# Substitutions in a minibinder against a bacterial PIN domain-containing protein

The target is a bacterial PIN domain-containing protein.

Target sequence: MRLLLDTHFAFWWQTGDPRVTDEVRHLVEAAGEVLVSRVSLWELTIKAGLGKIRIDLPVFAEQVEAMGFAWLPIENAHILKLADLPAFDDHRDPFDRLLVTQSLSEPLILLTVDRKLARYGSTIRVI

Starting binder sequence: SKLQLGKALLILFEELLDYFKDLLVDGRAELAEKRAERKESGGTPEAVEGVAGAENRVALTKKFIAQTKALIKAAKAFIAKWEPIEAAQ

Predicted starting complex, target first:
Amino acid sequence: MRLLLDTHFAFWWQTGDPRVTDEVRHLVEAAGEVLVSRVSLWELTIKAGLGKIRIDLPVFAEQVEAMGFAWLPIENAHILKLADLPAFDDHRDPFDRLLVTQSLSEPLILLTVDRKLARYGSTIRVI
Amino acid sequence: SKLQLGKALLILFEELLDYFKDLLVDGRAELAEKRAERKESGGTPEAVEGVAGAENRVALTKKFIAQTKALIKAAKAFIAKWEPIEAAQ
Repeated sequence: MRLLLDTHFAFWWQTGDPRVTDEVRHLVEAAGEVLVSRVSLWELTIKAGLGKIRIDLPVFAEQVEAMGFAWLPIENAHILKLADLPAFDDHRDPFDRLLVTQSLSEPLILLTVDRKLARYGSTIRVI
Repeated sequence: SKLQLGKALLILFEELLDYFKDLLVDGRAELAEKRAERKESGGTPEAVEGVAGAENRVALTKKFIAQTKALIKAAKAFIAKWEPIEAAQ
């Protein structure tokens, strides 16, 4: 099973946040491959520059690979999939929508805490 | 195709613009809050620094908006160029 972490979860994992439950931890540890998207790094860089989160971005980036996770780059196919993605008035976050296209295109199981994402397809796993 | 990619990029850039516009609303509210705190505190060094930080964040958000608008303009020009070329194929 190949997992894609959403941005909140990737951040919480690295900071040891208790919102990462033992059940979710076991799921991630049992996965064959766990990926963190460049989309998430991009979003975190913006939020950190705007003071919305406190994060050591170089350390975060180094820790992805150190923890045995792989980077998922942004590919043309992920961008092209946006044209096919349903539009919802109450969900327009471009970073979340790109993560969803990556999940649908690869495919990858996207682990997310955002219940709104479940509407996009069967590869979305709300935790 | 080049046209399909251009259209998809335009969608992304328009969504990014809305995202940054929402961040600007939040940033302006933060700046107003920090300015009130500076006035209430009588201008402590901490409160002055809080205002300066909020000012910098608003300025950065405005820069992101301007850059995204330029990307939208470029994407529209790219689509306009390639639409008739691909229609002729």

All structures and binding effects described here are computed rather than measured.

## Candidate 1: p.Glu15Leu

Glu15, in the binder's first helix, lies against target Arg97 and forms a salt bridge with it. With leucine here, the candidate is expected to be a stronger binder than the starting design and becomes the best design so far. Leu15 still meets Arg97 and also reaches target Arg92 and Pro94. Covering the proline ring and the arginines' hydrocarbon stems is probably worth more than the charge pair.

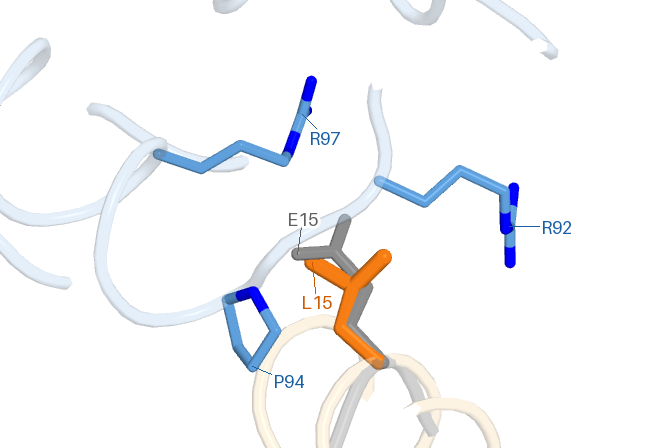
Close-up of p.Glu15Leu, with the old side chain gray, the new one orange, and target Arg92, Pro94 and Arg97 blue. Only one of the repeated predictions is pictured each time, with dashes for its possible hydrogen bonds; only those that persist from model to model count as bonds in the text.

## Candidate 2: p.Thr61Val

In the binder's second helix, Thr61 only grazes target Leu50. The valine version is expected to be a stronger binder, and the substitution is kept. Val61 settles against Leu50, while binder Phe64 loses its contact there. Exchanging a hydroxyl for a methyl group likely suits this nonpolar neighbor.

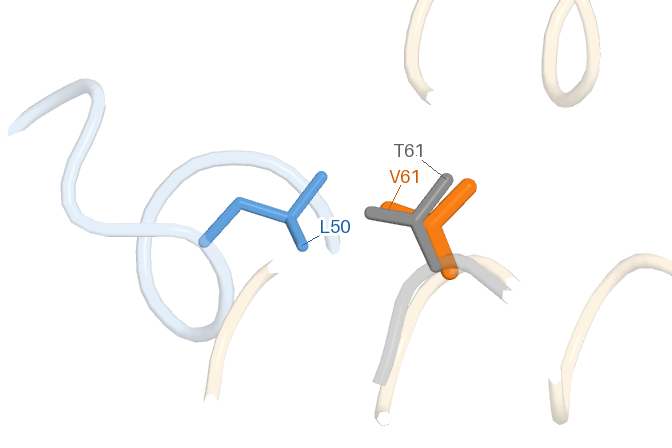
The p.Thr61Val substitution beside target Leu50.

## Candidate 3: p.Tyr19Lys

Binder Tyr19, in the first helix, rests on target Pro94 and Phe95. This candidate is expected to be a much weaker binder than the best design so far, so tyrosine stays. Lys19 keeps Pro94 and forms a salt bridge with target Asp93, but leaves Phe95. Binder Leu15 also loses target Pro94 and Arg97. The new charge pair apparently cannot replace the ring's packing.

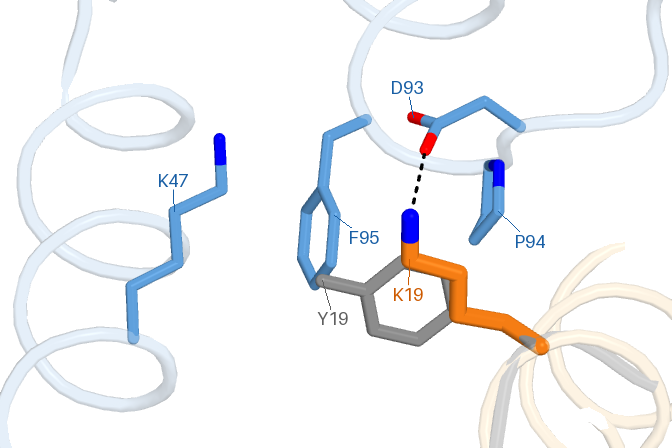
The p.Tyr19Lys substitution with target Lys47, Asp93, Pro94 and Phe95.

## Candidate 4: p.Leu9Val + p.Ile11Val + p.Val61Met

The binder's first-helix Leu9 and Ile11 touch target Ile79 and Ala83, respectively, and its Val61 touches target Leu50. Together, the substitutions are expected to give a much weaker binder, and none is kept. Met61 still meets Leu50, but Val9 only brushes Ile79 and Val11 has no consistent partner. Shorter reach from the first helix may be responsible, though no substitution is tested alone.

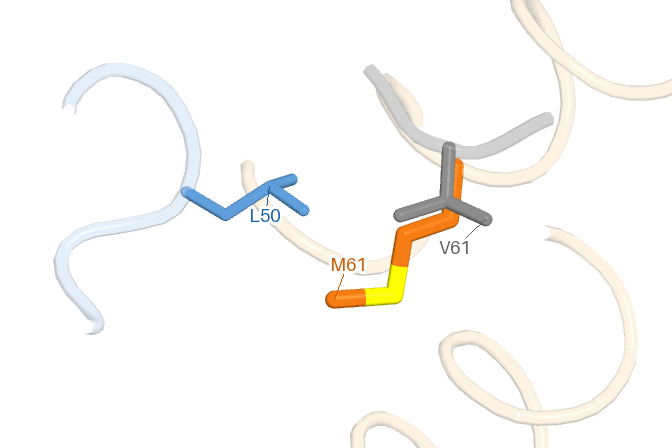
The p.Val61Met substitution beside target Leu50.

## Candidate 5: p.Leu12Phe

Leu12, in the binder's first helix, sits against target Leu82 and Leu98. Phenylalanine is expected to make a weaker binder, so leucine remains. Phe12 keeps those partners and adds target Trp42 and Pro94, while binder Leu5 gains target Ile79. However, binder Leu16 loses Trp42. The larger ring may crowd its neighbor out of a more useful contact.

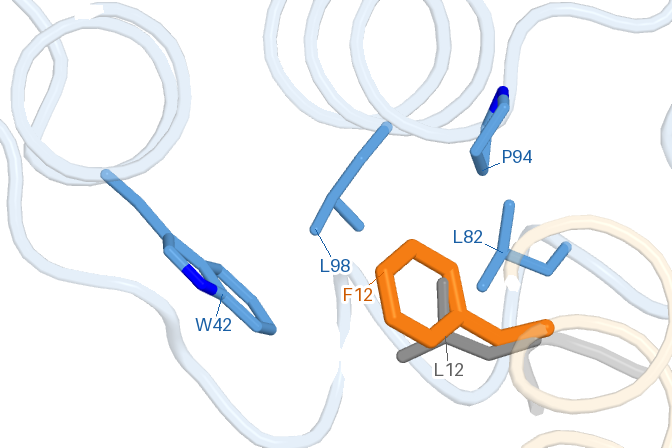
The p.Leu12Phe substitution among target Trp42, Leu82, Pro94 and Leu98.

## Candidate 6: p.Leu5Ser + p.Leu16Val + p.Asp18Glu

Along the binder's first helix, Leu5 contacts target Leu80, Leu16 nestles among target Trp42, Pro94 and Phe95, and Asp18 pairs with target Arg92. The candidate is expected to be a far weaker binder and is set aside.

Glu18 preserves the salt bridge, but Ser5 trades Leu80 for a hydrogen bond to target Asn76, and Val16 retains only Trp42. Contacts also shift at binder positions 9, 11 and 12. Reduced nonpolar coverage at positions 5 and 16 is a plausible cause.

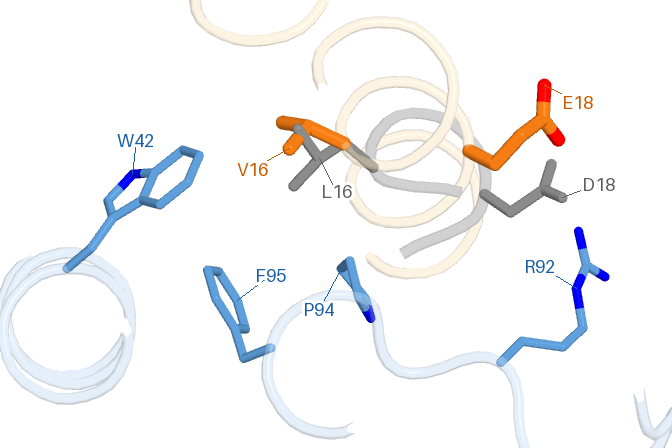
The p.Leu16Val + p.Asp18Glu substitutions with target Trp42, Arg92, Pro94 and Phe95.

## Candidate 7: p.Gln4Glu + p.Leu16Ala + p.Ala59Ser

Binder Gln4, early in the first helix, skims target Leu80, and Leu16 contacts target Trp42, Pro94 and Phe95. Ala59, in the second helix, has no regular target partner. A much weaker binder is expected, and the substitutions are dropped. The complex cannot be modelled reliably, so the new contacts are unknown. Shortening Leu16 is a reasonable suspect, though its effect is not isolated.

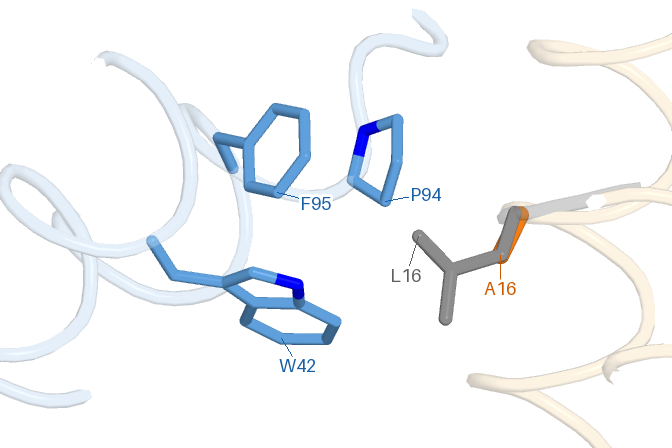
The p.Leu16Ala substitution with target Trp42, Pro94 and Phe95.

## Candidate 8: p.Leu23Trp + p.Arg57Met + p.Val61Ala

The binder's first-helix Leu23 leans on target Lys52, while its second-helix Arg57 and Val61 meet target Leu50. This combination is expected to be a far weaker binder and is not kept. No dependable placement on the target emerges. Added bulk near Lys52 or poorer coverage of Leu50 could contribute.

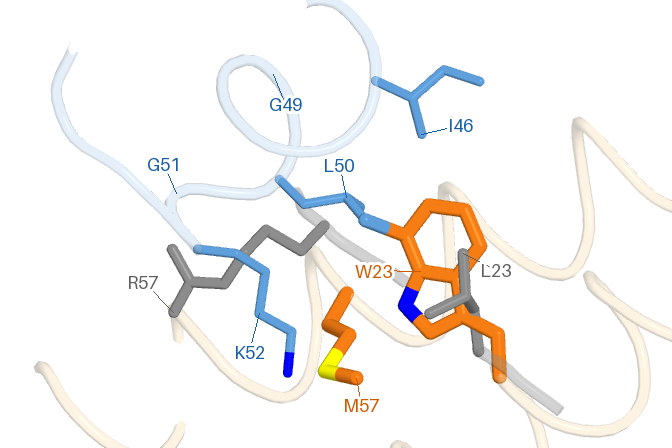
The p.Leu23Trp + p.Arg57Met substitutions with target Ile46, Gly49, Leu50, Gly51 and Lys52.

## Candidate 9: p.Leu16Gly

This substitution removes the binder side chain that contacts target Trp42, Pro94 and Phe95. The result is expected to be a much weaker binder, so Leu16 stays. Although the bound arrangement is uncertain, this single change shows that the position matters to the prediction. Glycine probably leaves the nonpolar patch uncovered and may also destabilize the helix.

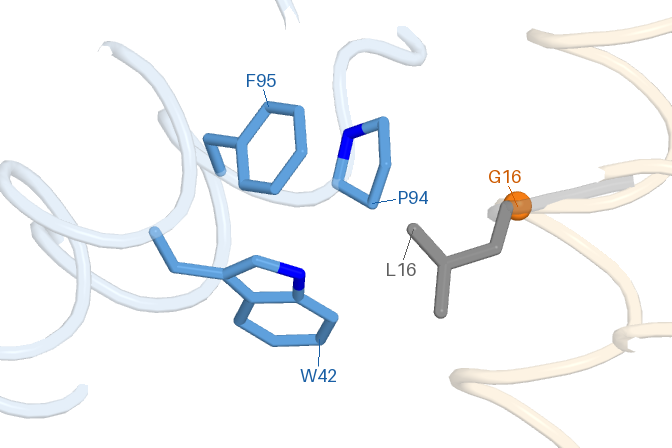
The p.Leu16Gly substitution with target Trp42, Pro94 and Phe95.

## Candidate 10: p.Gln4His + p.Leu5Lys + p.Arg57Met

Binder Leu5 rests on target Leu80, which binder Gln4 just brushes, and binder Arg57 lies against target Leu50. Compared with the best design so far, the candidate is expected to be a much weaker binder and is discarded. Its position on the target is unresolved. A charge beside Leu80 may be unfavorable, but the loss of Arg57 could also matter.

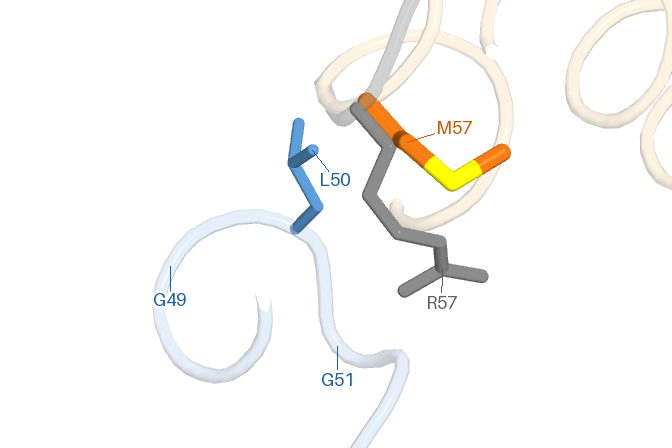
The p.Arg57Met substitution with target Gly49, Leu50 and Gly51.

## Candidate 11: p.Leu5Met + p.Ala8Lys + p.Val61Tyr

Ala8, in the binder's first helix, fits against target Ile79 and Leu80. Binder Leu5 also meets Leu80, and binder Val61 meets target Leu50. These changes are expected to produce a far weaker binder and are not carried forward. The model gives no trustworthy contacts. A long, charged lysine may not fit where alanine sits, although the other substitutions could share the blame.

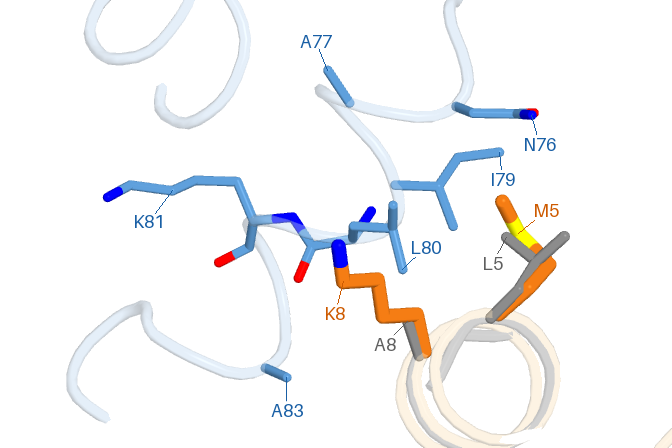
The p.Ala8Lys + p.Leu5Met substitutions, with the variant laid onto the earlier design's pose, beside target Asn76, Ala77, Ile79, Leu80, Lys81 and Ala83.

## Candidate 12: p.Arg57Tyr

Here tyrosine replaces the binder arginine that lies along target Leu50. The candidate is expected to be a much weaker binder, so Arg57 is retained. Tyr57 touches target Leu50 and Lys52, and binder Phe64 regains Leu50. Meanwhile, binder Leu12, Leu23 and Val61 lose target Leu98, Lys52 and Leu50, respectively. The rigid ring seems to disturb the fit of both helices.

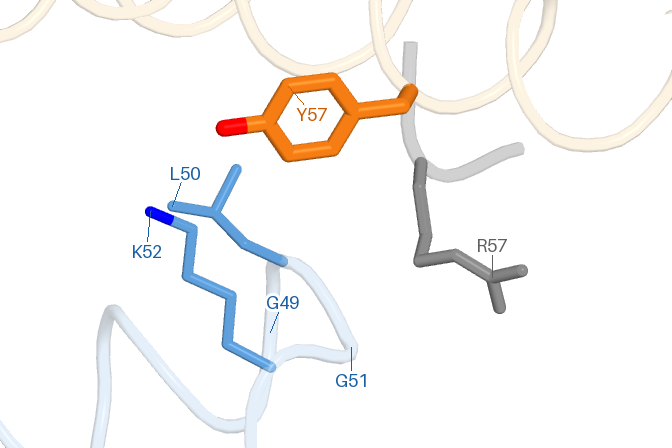
The p.Arg57Tyr substitution with target Gly49, Leu50, Gly51 and Lys52.

## Candidate 13: p.Ala8Leu + p.Leu15Tyr + p.Leu16Val

On the binder's first helix, Ala8 meets target Ile79 and Leu80, Leu15 meets target Arg92, Pro94 and Arg97, and Leu16 meets target Trp42, Pro94 and Phe95. A far weaker binder is expected, leaving the best design so far unchanged. No reliable complex is predicted. Enlarging two side chains while shortening a third may spoil the shape of this face.

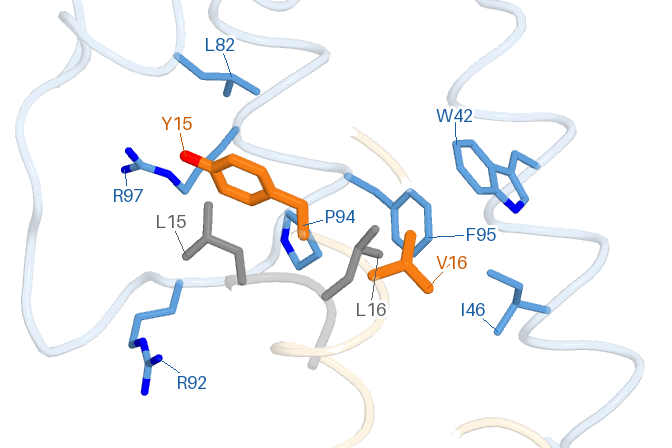
The p.Leu15Tyr + p.Leu16Val substitutions with target Trp42, Ile46, Leu82, Arg92, Pro94, Phe95 and Arg97.

## Candidate 14: p.Ala59Ser + p.Val61Leu + p.Phe78Ala

Of these second-helix binder residues, only Val61 consistently touches the target, at Leu50. The candidate is expected to be a stronger binder, and all three substitutions are carried forward.

Leu61 keeps Leu50, while Ser59 and Ala78 have no lasting target partners. Binder Leu5 gains target Asn76 and binder Phe64 returns to Leu50, though binder Leu23 loosens from target Lys52. Leucine's longer reach may help, but it cannot be credited separately.

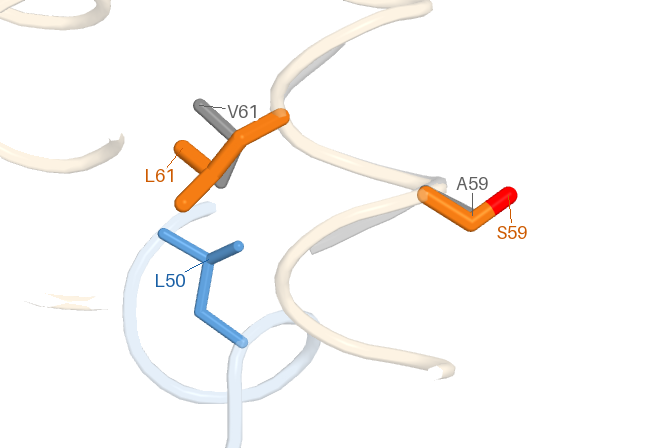
The p.Val61Leu + p.Ala59Ser substitutions with target Leu50.

## Candidate 15: p.Leu5Tyr

Binder Leu5 now spans target Asn76, Ile79 and Leu80. With tyrosine, the design is expected to be a much weaker binder, so leucine stays. Tyr5 holds only Asn76, and binder Leu15 loses target Arg92 and Pro94. The ring probably fits this patch poorly and shifts the helix.

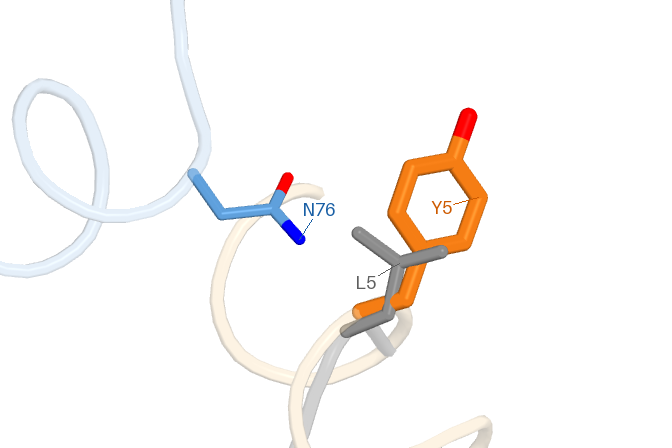
The p.Leu5Tyr substitution beside target Asn76, with the old binder laid onto the new pose.

## Candidate 16: p.Glu30Phe + p.Ala54Gly + p.Phe64Tyr

The binder's first-helix Glu30 and second-helix Ala54 make no persistent target contact, while its second-helix Phe64 touches target Leu50. This candidate is expected to be a stronger binder and becomes the best design so far.

Phe30 and Gly54 likewise lack steady partners, and Tyr64 only grazes target Ile46. Binder Arg57 comes close to target Lys52, a normally unfavorable meeting of positive charges. These contacts do not explain the gain.

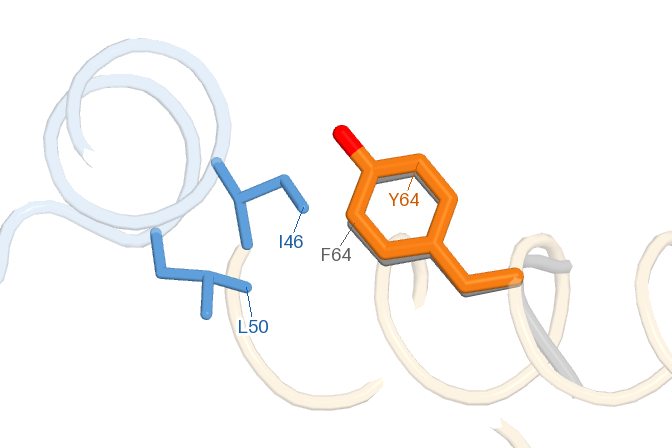
The p.Phe64Tyr substitution with target Ile46 and Leu50.

## Candidate 17: p.Leu23Glu + p.Leu61Ser + p.Ala77Pro

Binder Leu23 lightly brushes target Leu50 and Lys52, binder Leu61 rests on Leu50, and binder Ala77, in the second helix, has no steady target partner. The candidate is expected to be about as strong a binder as the best design so far and is not adopted.

Glu23 lies against both target residues and forms a salt bridge with Lys52, while Ser61 scarcely reaches Leu50. Binder Arg57 gains contact with Lys52 but loses its hydrogen bond to the Leu50 backbone. Gains and losses may cancel.

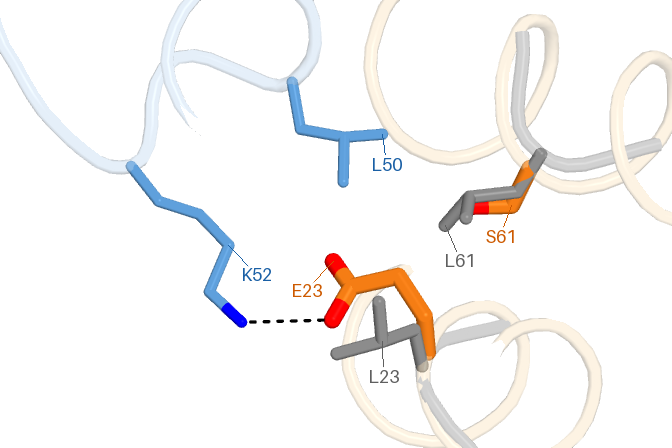
The p.Leu23Glu + p.Leu61Ser substitutions with target Leu50 and Lys52.

## The resulting design

The overall best is candidate 16, which carries p.Glu15Leu + p.Glu30Phe + p.Ala54Gly + p.Ala59Ser + p.Thr61Leu + p.Phe64Tyr + p.Phe78Ala relative to the start. It is expected to be a much stronger binder than the starting design, and its interface is predicted with confidence.

Final binder sequence: SKLQLGKALLILFELLLDYFKDLLVDGRAFLAEKRAERKESGGTPEAVEGVAGGENRVSLLKKYIAQTKALIKAAKAAIAKWEPIEAAQ

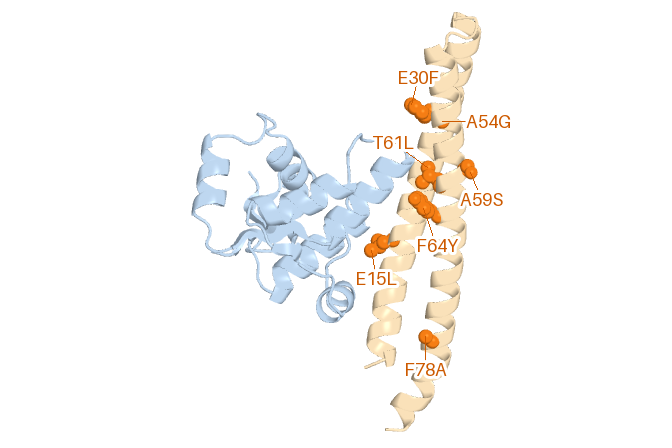
The whole final complex, with the target pale blue, the binder pale orange and the side chains that differ from the start as orange spheres.

## What this target wants from a binder

The predictions favor a closely fitted, mostly nonpolar face on the binder's first helix. Its Leu16 and Tyr19 cover the patch formed by target Trp42, Pro94 and Phe95. Nearby, leucine is preferred to glutamate at binder position 15, while Asp18 supplies a salt bridge to target Arg92. Binder Leu5, the small Ala8, Leu9, Ile11 and Leu12 extend this face across target Ile79, Leu80, Leu82, Ala83 and Leu98.

On the second helix, the favored design surrounds target Leu50 with binder Arg57, Leu60 and Leu61, and the arginine also hydrogen-bonds to its backbone. Valine or leucine suits position 61, although serine is tolerated in a combination that adds a salt bridge to target Lys52.

The predictions argue against tyrosine at binder positions 5 and 57, phenylalanine at 12, glycine at 16 and lysine at 19. Enlarging Ala8, shortening Leu9 and Ile11, or trimming Leu16 to valine or alanine also looks risky, though that evidence comes only from combined substitutions. Overall, they favor preserving the nonpolar fit over adding bulk or a salt bridge at its expense.